# Reshaping a minibinder against an AraC family regulator

The binder covers a mostly helical surface of a bacterial AraC family transcriptional regulator. A hydrophobic patch lies among polar and charged side chains, with an arginine-rich stretch to one side. The binder itself is a 92-residue, four-helix protein. All structures here are generated by a model, and all effects on binding are predicted from them rather than measured.

Target sequence: MARSKGAGQLAALLRLLAEVAEAPESDLALLSSRSFTLSAESHYQKAISKSVQHLVANFRDEVRLEDLLSISGLSRPTFARQFKQHSGHSFSAFVNELRLQAARRELRDGERSVLDIALACGFRQVTFFNRLFKREMGCTPVEYRKKQRRKGGKR

Starting binder: MSDEERRKRLARALFKMLLAIMVVFVDTGGLTREKAEAMTQLLIEVQQGNISDPETRRQLREIFKEGMDFKKKFDPEEVKAIKIALEILDEQ

This is the structural model for those sequences.
Amino acid sequence: MARSKGAGQLAALLRLLAEVAEAPESDLALLSSRSFTLSAESHYQKAISKSVQHLVANFRDEVRLEDLLSISGLSRPTFARQFKQHSGHSFSAFVNELRLQAARRELRDGERSVLDIALACGFRQVTFFNRLFKREMGCTPVEYRKKQRRKGGKR
Amino acid sequence: MSDEERRKRLARALFKMLLAIMVVFVDTGGLTREKAEAMTQLLIEVQQGNISDPETRRQLREIFKEGMDFKKKFDPEEVKAIKIALEILDEQ
Repeated sequence: MARSKGAGQLAALLRLLAEVAEAPESDLALLSSRSFTLSAESHYQKAISKSVQHLVANFRDEVRLEDLLSISGLSRPTFARQFKQHSGHSFSAFVNELRLQAARRELRDGERSVLDIALACGFRQVTFFNRLFKREMGCTPVEYRKKQRRKGGKR
Repeated sequence: MSDEERRKRLARALFKMLLAIMVVFVDTGGLTREKAEAMTQLLIEVQQGNISDPETRRQLREIFKEGMDFKKKFDPEEVKAIKIALEILDEQ
């Protein structure tokens, strides 16, 4: 009864969700009601929210830290700390996650080369894209495309 | 695995799923300014583990349901993850 799974972080997260869904009611307390006594709209939270919205709109293009500092009104050290605190990611990691999500969709749905997809999604170096993709997905972009074509059948 | 670590891993999973849905909405032209603001707020709330608020849970549920309208844009494992998230969000 062995499961054959890639070593990707997405697959691990999916297994965790399945485990949580099968857990006793007490273990599902993660989603139970908790009083959120802090303001949902702190000064820093609003500033980071504006920065995230800008990133979501622009991640395929060049994203300049200076623009986010201007949007947020924060100094570079404060922005770095607050962005990580609120989003759970460094600025660079967050941008790369958005780009990776877009690249996965293009690999599945289109015929462009891996190089063209990486560049279209905003990555500057294909070698970095390939390493990041394998780390997060557990397989290469070429392998991912082949796997999705087998699962999807028709184009 | 401790309850704290389980919470962190769940938050991370929900966060990644929200990002995946957000990218699909961008690609399909369905990300209005209002939706972008709501989803960005949800990303922050999920990362902080503040998903107990009934309105936050309602908004998360609606976003994941909308994601299912685009299930062809997701691989089968992502579709399964969205369905599991909806089950978790419906339970109290």

## Step 1: Asp75Glu and Glu78Asp

Binder Asp75, in the loop before helix 4, hydrogen-bonds to target Tyr144 and packs against Gln148. Glu78, on helix 4, forms salt bridges with target Arg104 and Arg105.

The variant's predicted affinity falls relative to the starting design. The model cannot place it with confidence, so its contacts are unknown. Both charges are preserved, which suggests that side-chain length matters at one or both positions. The starting design stays.

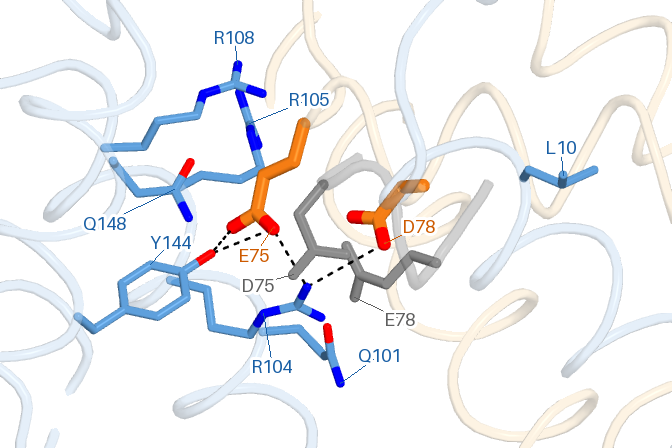
Asp75Glu and Glu78Asp near target Arg104, Arg105 and Tyr144, with old side chains gray, new ones orange and target residues blue. Each close-up shows one of several predicted models, with close polar atoms joined by dashes; the text follows the consensus of the predictions, so the two can differ.

## Step 2: Arg7Tyr and Phe74Leu

Binder Arg7, on helix 1, packs against target Leu30, while loop residue Phe74 grazes target Arg105 and Arg108.

According to the model, this pair likely diminishes binding. Tyr7 only brushes target Leu31, and Leu74 makes a backbone hydrogen bond to target Arg108. The binder shifts, gaining some hydrophobic packing but losing its Lys16 salt bridge to target Glu97 and its packing on Gln53. Those losses may outweigh the gains, and neither replacement is kept.

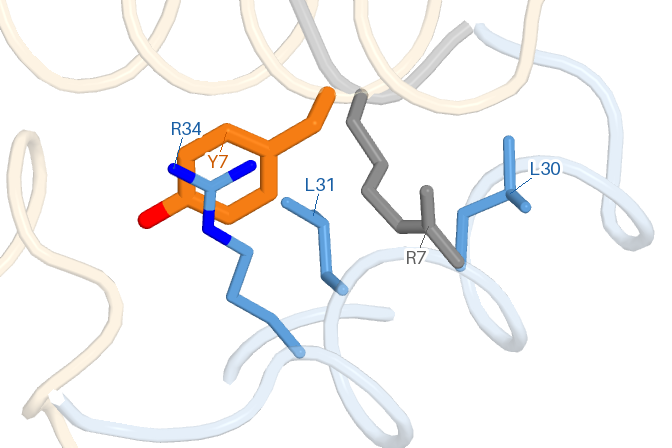
Arg7Tyr beside target Leu30, Leu31 and Arg34.

## Step 3: Glu77Asp and Glu78Gln

On helix 4, binder Glu77 packs against target Leu14 and pairs with Lys151. Glu78 bridges target Arg104 and Arg105.

Together, these replacements improve predicted binding. Asp77 has no steady partner, but Gln78 hydrogen-bonds to target Gln101 and packs against Arg104. In the shifted pose, binder Leu19 reaches target Leu98 and binder Ala20 meets target Gln101. An amide can both donate and accept hydrogen bonds, which may suit this spot better than a charge. This becomes the best design so far.

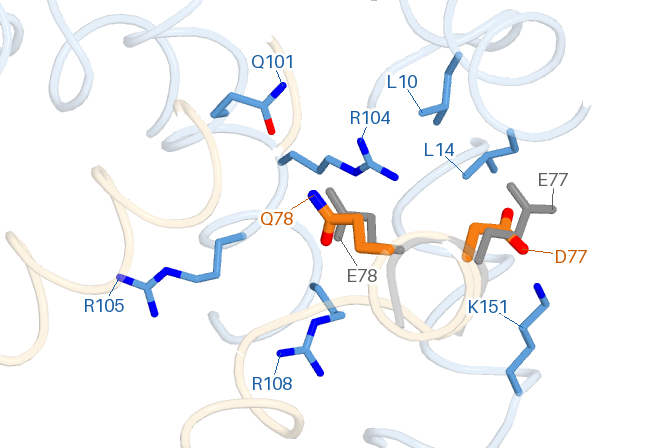
Glu78Gln and Glu77Asp with target Gln101, Arg104, Arg105 and Lys151.

## Step 4: Phe74Gly and Ala81Leu

Binder Phe74 lightly touches target Arg108, and Ala81, on helix 4, lightly touches target Leu17.

Binding probably deteriorates for this variant. Neither new residue holds a contact, and the binder moves. Its Lys72 and Lys73 lose their backbone hydrogen bonds to target Arg108, and its Asp75 loses a salt bridge to target Arg104. Glycine may loosen the loop, though the bulkier leucine could also contribute. Both are dropped.

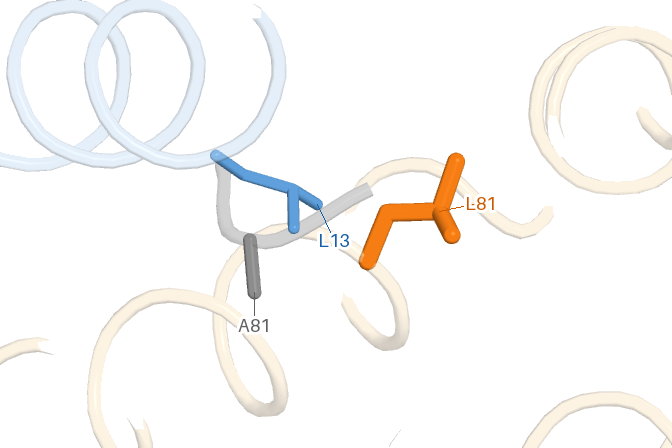
Ala81Leu near target Leu13, with the old binder laid onto the new pose.

## Step 5: Leu19Glu and Phe74Tyr

Binder Leu19, on helix 1, packs against target Phe94, Glu97 and Leu98. Phe74 sits at the fringe of the interface, by target Arg108.

Predicted affinity drops sharply, and no reliable pose emerges. The likelier cause is Glu19, which would bury a negative charge against hydrophobic side chains and beside another glutamate, although Tyr74 is not tested separately. The step 3 design stands.

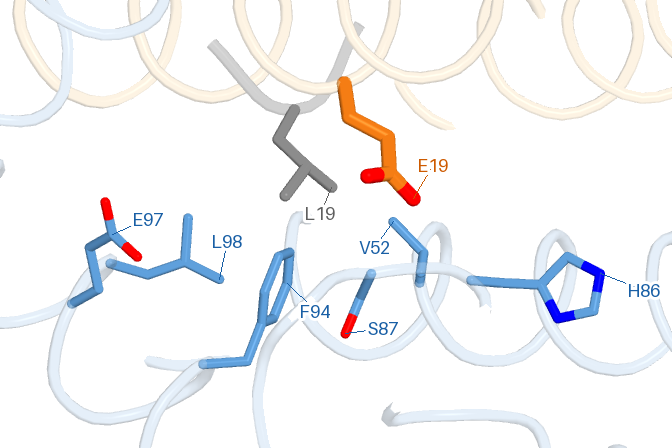
Leu19Glu among target Phe94, Glu97 and Leu98.

## Step 6: Ala13Gly and Gly49Ala

Binder Ala13, on helix 1, just reaches target Leu17, and loop residue Gly49 just reaches target Arg34.

The model suggests that these replacements weaken binding. The pose shifts and neither position keeps a steady contact, which explains little. Glycine tends to destabilize helices, and alanine restricts a loop, so the cost may lie in the binder's own shape. Neither is retained.

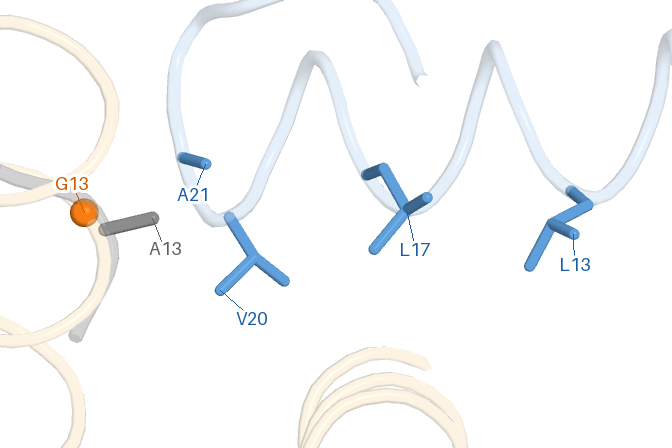
Ala13Gly near target Leu13, Leu17 and Val20.

## Step 7: Phe15Trp and Val26Asn

Both positions lie on binder helix 1. Phe15 packs against target His89 and Phe94, while Val26 skims target Val56.

This pair strengthens predicted binding. Trp15 keeps both ring contacts, adds target Glu97 and hydrogen-bonds to the backbone of Ser87. Asn26 packs against target Val56 and hydrogen-bonds to its backbone. As the pose adjusts, binder Leu43 also settles on target Phe94. Each new side chain offers a hydrogen-bond donor that the old one lacks, so both plausibly help. Both are carried forward.

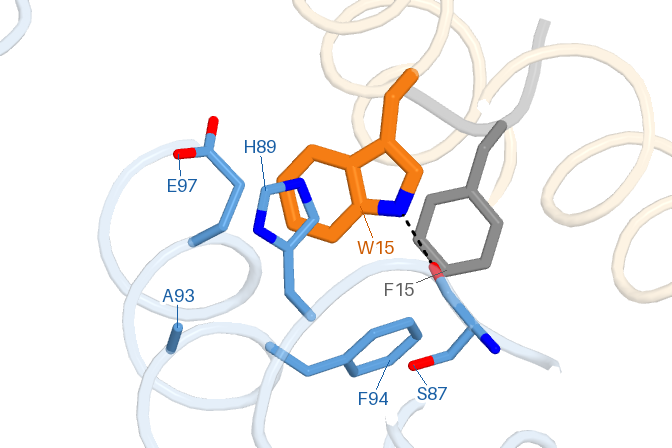
Phe15Trp with target Ser87, His89, Phe94 and Glu97.

## Step 8: Leu10Asn, Arg12Ser, Gln47Ser and Ser52Gly

On binder helix 1, Leu10 packs against target Val20, and Arg12 pairs with target Glu136. Gln47, on helix 2, rests on target Gly88. Binder Ser52, in a loop, has no steady partner.

Binding probably improves. Ser47 hydrogen-bonds to the backbone of target His86 and packs against Ser87. Asn10, Ser12 and Gly52 only graze target Leu16, His89 and Leu28, respectively. A short hydroxyl side chain close to the target backbone may offset the lost salt bridge, but the four effects cannot be separated. All four join the best design so far.

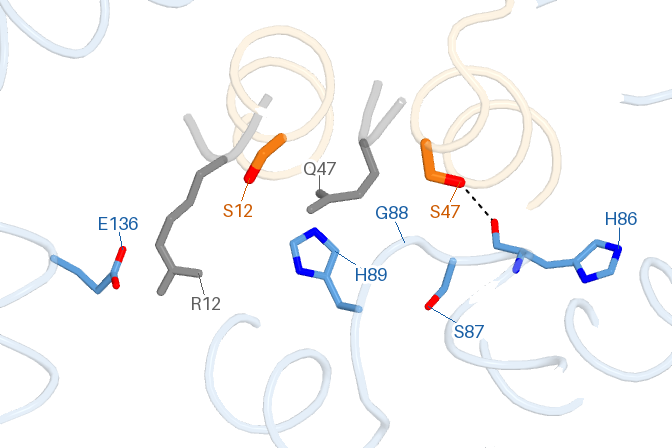
Gln47Ser and Arg12Ser near target His86, Ser87, His89 and Glu136.

## Step 9: Asn10Leu and Gln78Glu

Both replacements restore starting residues. Binder Asn10 grazes target Leu16, while Gln78 hydrogen-bonds to target Gln101 and packs against Arg104.

The variant's computed affinity decreases. Leu10 finds no stable contact, and Glu78 merely brushes target Arg104, Arg105 and Arg108. The pose shifts, and binder Asp27 loses its salt bridge to target Arg105. As in step 3, the amide's fit to target Gln101 seems more useful than an acid near the arginines. The step 8 design remains.

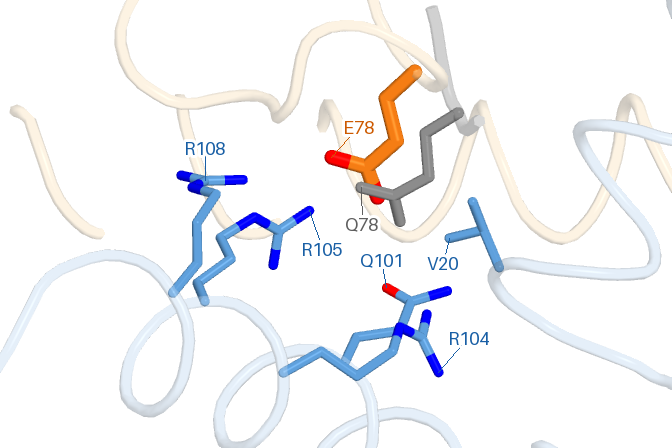
Gln78Glu beside target Gln101, Arg104, Arg105 and Arg108.

## Step 10: Ala11Met, Leu19Phe, Leu43Ile and Phe74Leu

Binder Ala11, on helix 1, has no steady contact, and Leu19 sits on target Phe94, Glu97 and Leu98. Binder Leu43, on helix 2, grazes target Val52 and Phe94, and Phe74 grazes target Arg108.

By the model's account, this set likely diminishes binding greatly. Met11 finds no partner, Ile43 brushes target His86 and Ser87, and the Leu74 backbone bonds to target Arg108. Phe19 keeps the leucine's contacts and adds target His89, but binder Trp15 loses its packing on target Phe94 and Glu97. The new ring may crowd the tryptophan out. All four are discarded.

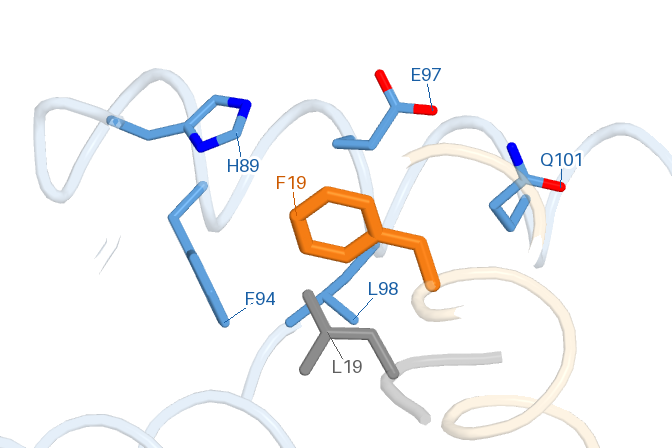
Leu19Phe against target His89, Phe94, Glu97 and Leu98.

## Step 11: Lys73Gln and Asp75Ala

Binder Lys73, at the end of helix 3, makes a backbone hydrogen bond to target Arg108. Asp75 pairs with target Arg104 and hydrogen-bonds to Tyr144.

These replacements improve modelled binding. Gln73 hydrogen-bonds to target Arg105, and Ala75 packs against target Arg108 and Gln148. In the shifted pose, binder Asp77 takes over the bonds to target Arg104 and Tyr144, and binder Pro76 meets target Gln148. Removing a positive charge near the arginines may help, while the acid's role passes to a neighbor. This is now the best design so far.

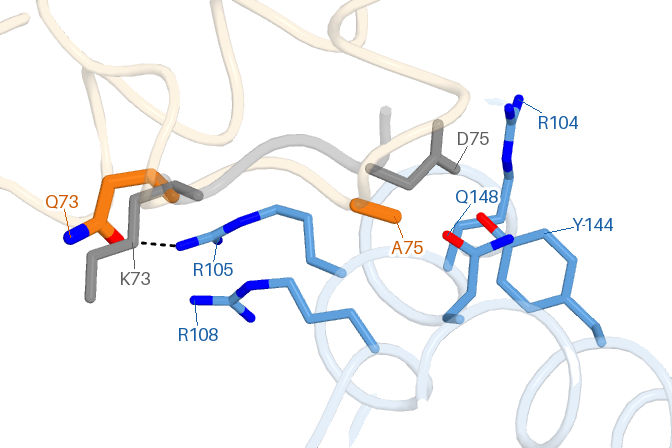
Asp75Ala and Lys73Gln with target Arg104, Arg105, Arg108, Tyr144 and Gln148.

## Step 12: Lys16Asn and Glu37Asn

Binder Lys16, on helix 1, packs against target Glu97 and forms a salt bridge with Glu136. Glu37, on helix 2, skims target Ser49 and Gln53.

Binding probably stays about the same. Asn16 only grazes target Glu97 and Gln101, while Asn37 gains a hydrogen bond to target Gln53. The changes may cancel, or both may matter little. Neither is adopted.

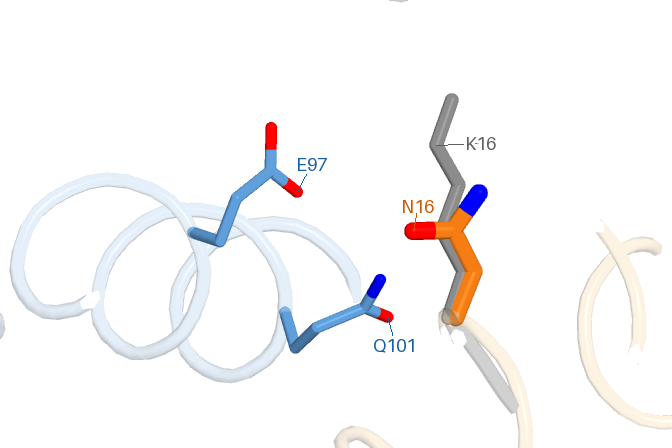
Lys16Asn near target Glu97 and Gln101, with the old binder laid onto the new pose.

## Step 13: Lys16Ile and Leu43Ile

Binder Lys16 contacts target Glu97 and Glu136, and Leu43 now packs against target Phe94.

Predicted affinity is essentially maintained. Ile43 preserves the packing, while Ile16 gives up the salt bridge and brushes target Glu97 and Gln101. Taken with step 12, this suggests that the bridge is dispensable. The step 11 design is retained.

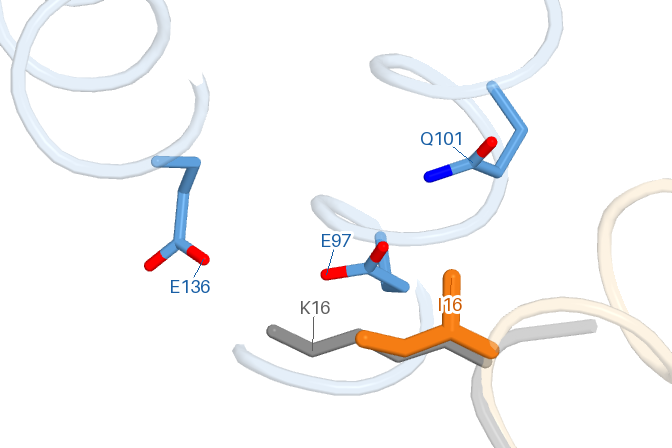
Lys16Ile near target Glu97, Gln101 and Glu136.

## Step 14: Asp27Leu and Gln78Arg

Binder Asp27, on helix 1, forms salt bridges with target Arg60 and Arg105. Gln78 hydrogen-bonds to the side chain and backbone of target Gln101 and packs against Arg104.

The model points to much weaker binding. Leu27 holds no contact, Arg78 brings a positive charge close to target Arg104, and the binder shifts. Lost attraction and added repulsion probably both count against such a basic surface. The pair is rejected.

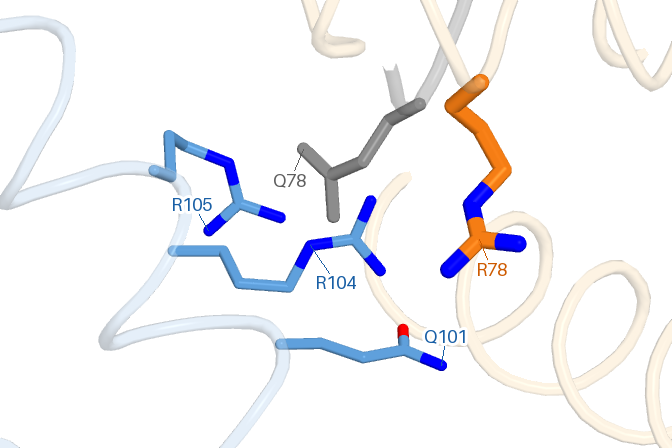
Gln78Arg beside target Gln101, Arg104 and Arg105.

## Step 15: Leu19Ile and Glu55Asp

Binder Leu19 packs against target Phe94, Glu97 and Leu98. Glu55, on helix 3, has no steady contact.

These replacements leave predicted binding about where it is. Ile19 keeps all three contacts, and Asp55 gains none. Alongside steps 5 and 10, this suggests that position 19 suits a medium-sized aliphatic side chain. Neither replacement is kept.

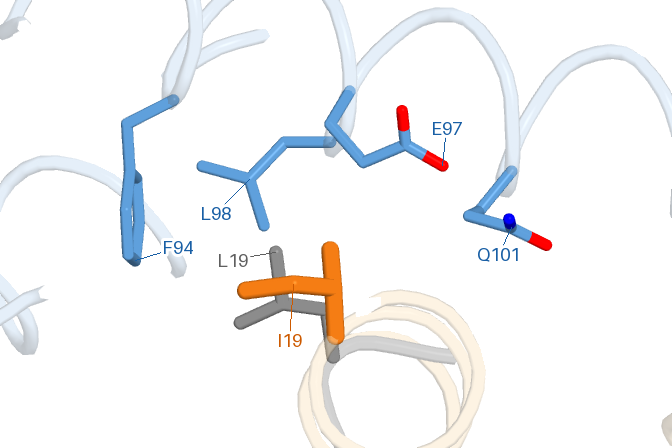
Leu19Ile among target Phe94, Glu97 and Leu98.

## The resulting design

The best design overall comes from step 11. It is predicted to bind far better than the starting design, with a confidently modelled interface. It carries Leu10Asn, Arg12Ser, Phe15Trp, Val26Asn, Gln47Ser, Ser52Gly, Lys73Gln, Asp75Ala, Glu77Asp and Glu78Gln.

Final binder: MSDEERRKRNASALWKMLLAIMVVFNDTGGLTREKAEAMTQLLIEVSQGNIGDPETRRQLREIFKEGMDFKKQFAPDQVKAIKIALEILDEQ

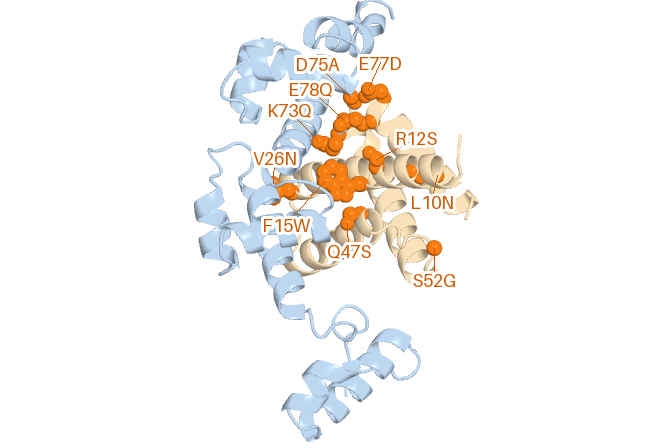
The final complex, with the target pale blue, the binder pale orange and side chains that differ from the start shown as orange spheres.

## What this target wants from a binder

Every step changes several residues, so these preferences are inferences. Around target Phe94, the predictions favor tryptophan at binder position 15 and leucine or isoleucine at 19 and 43. Binder Met22, Val23 and Asn26 extend the packing across target Val56, Phe59 and Ala102, while a small polar residue at binder position 47 reaches the target backbone near His86.

Along the target's arginines, the predictions favor aspartate at binder positions 27 and 77, neutral amides at 73 and 78, and alanine at 75. Binder position 16 appears tolerant.

They argue against a charge or an aromatic ring at binder position 19, a charge of either sign at 78, and removing the acid at 27. Binder Phe74 also seems best left alone: it hardly touches the target, yet every variant that replaces it has weaker predicted binding.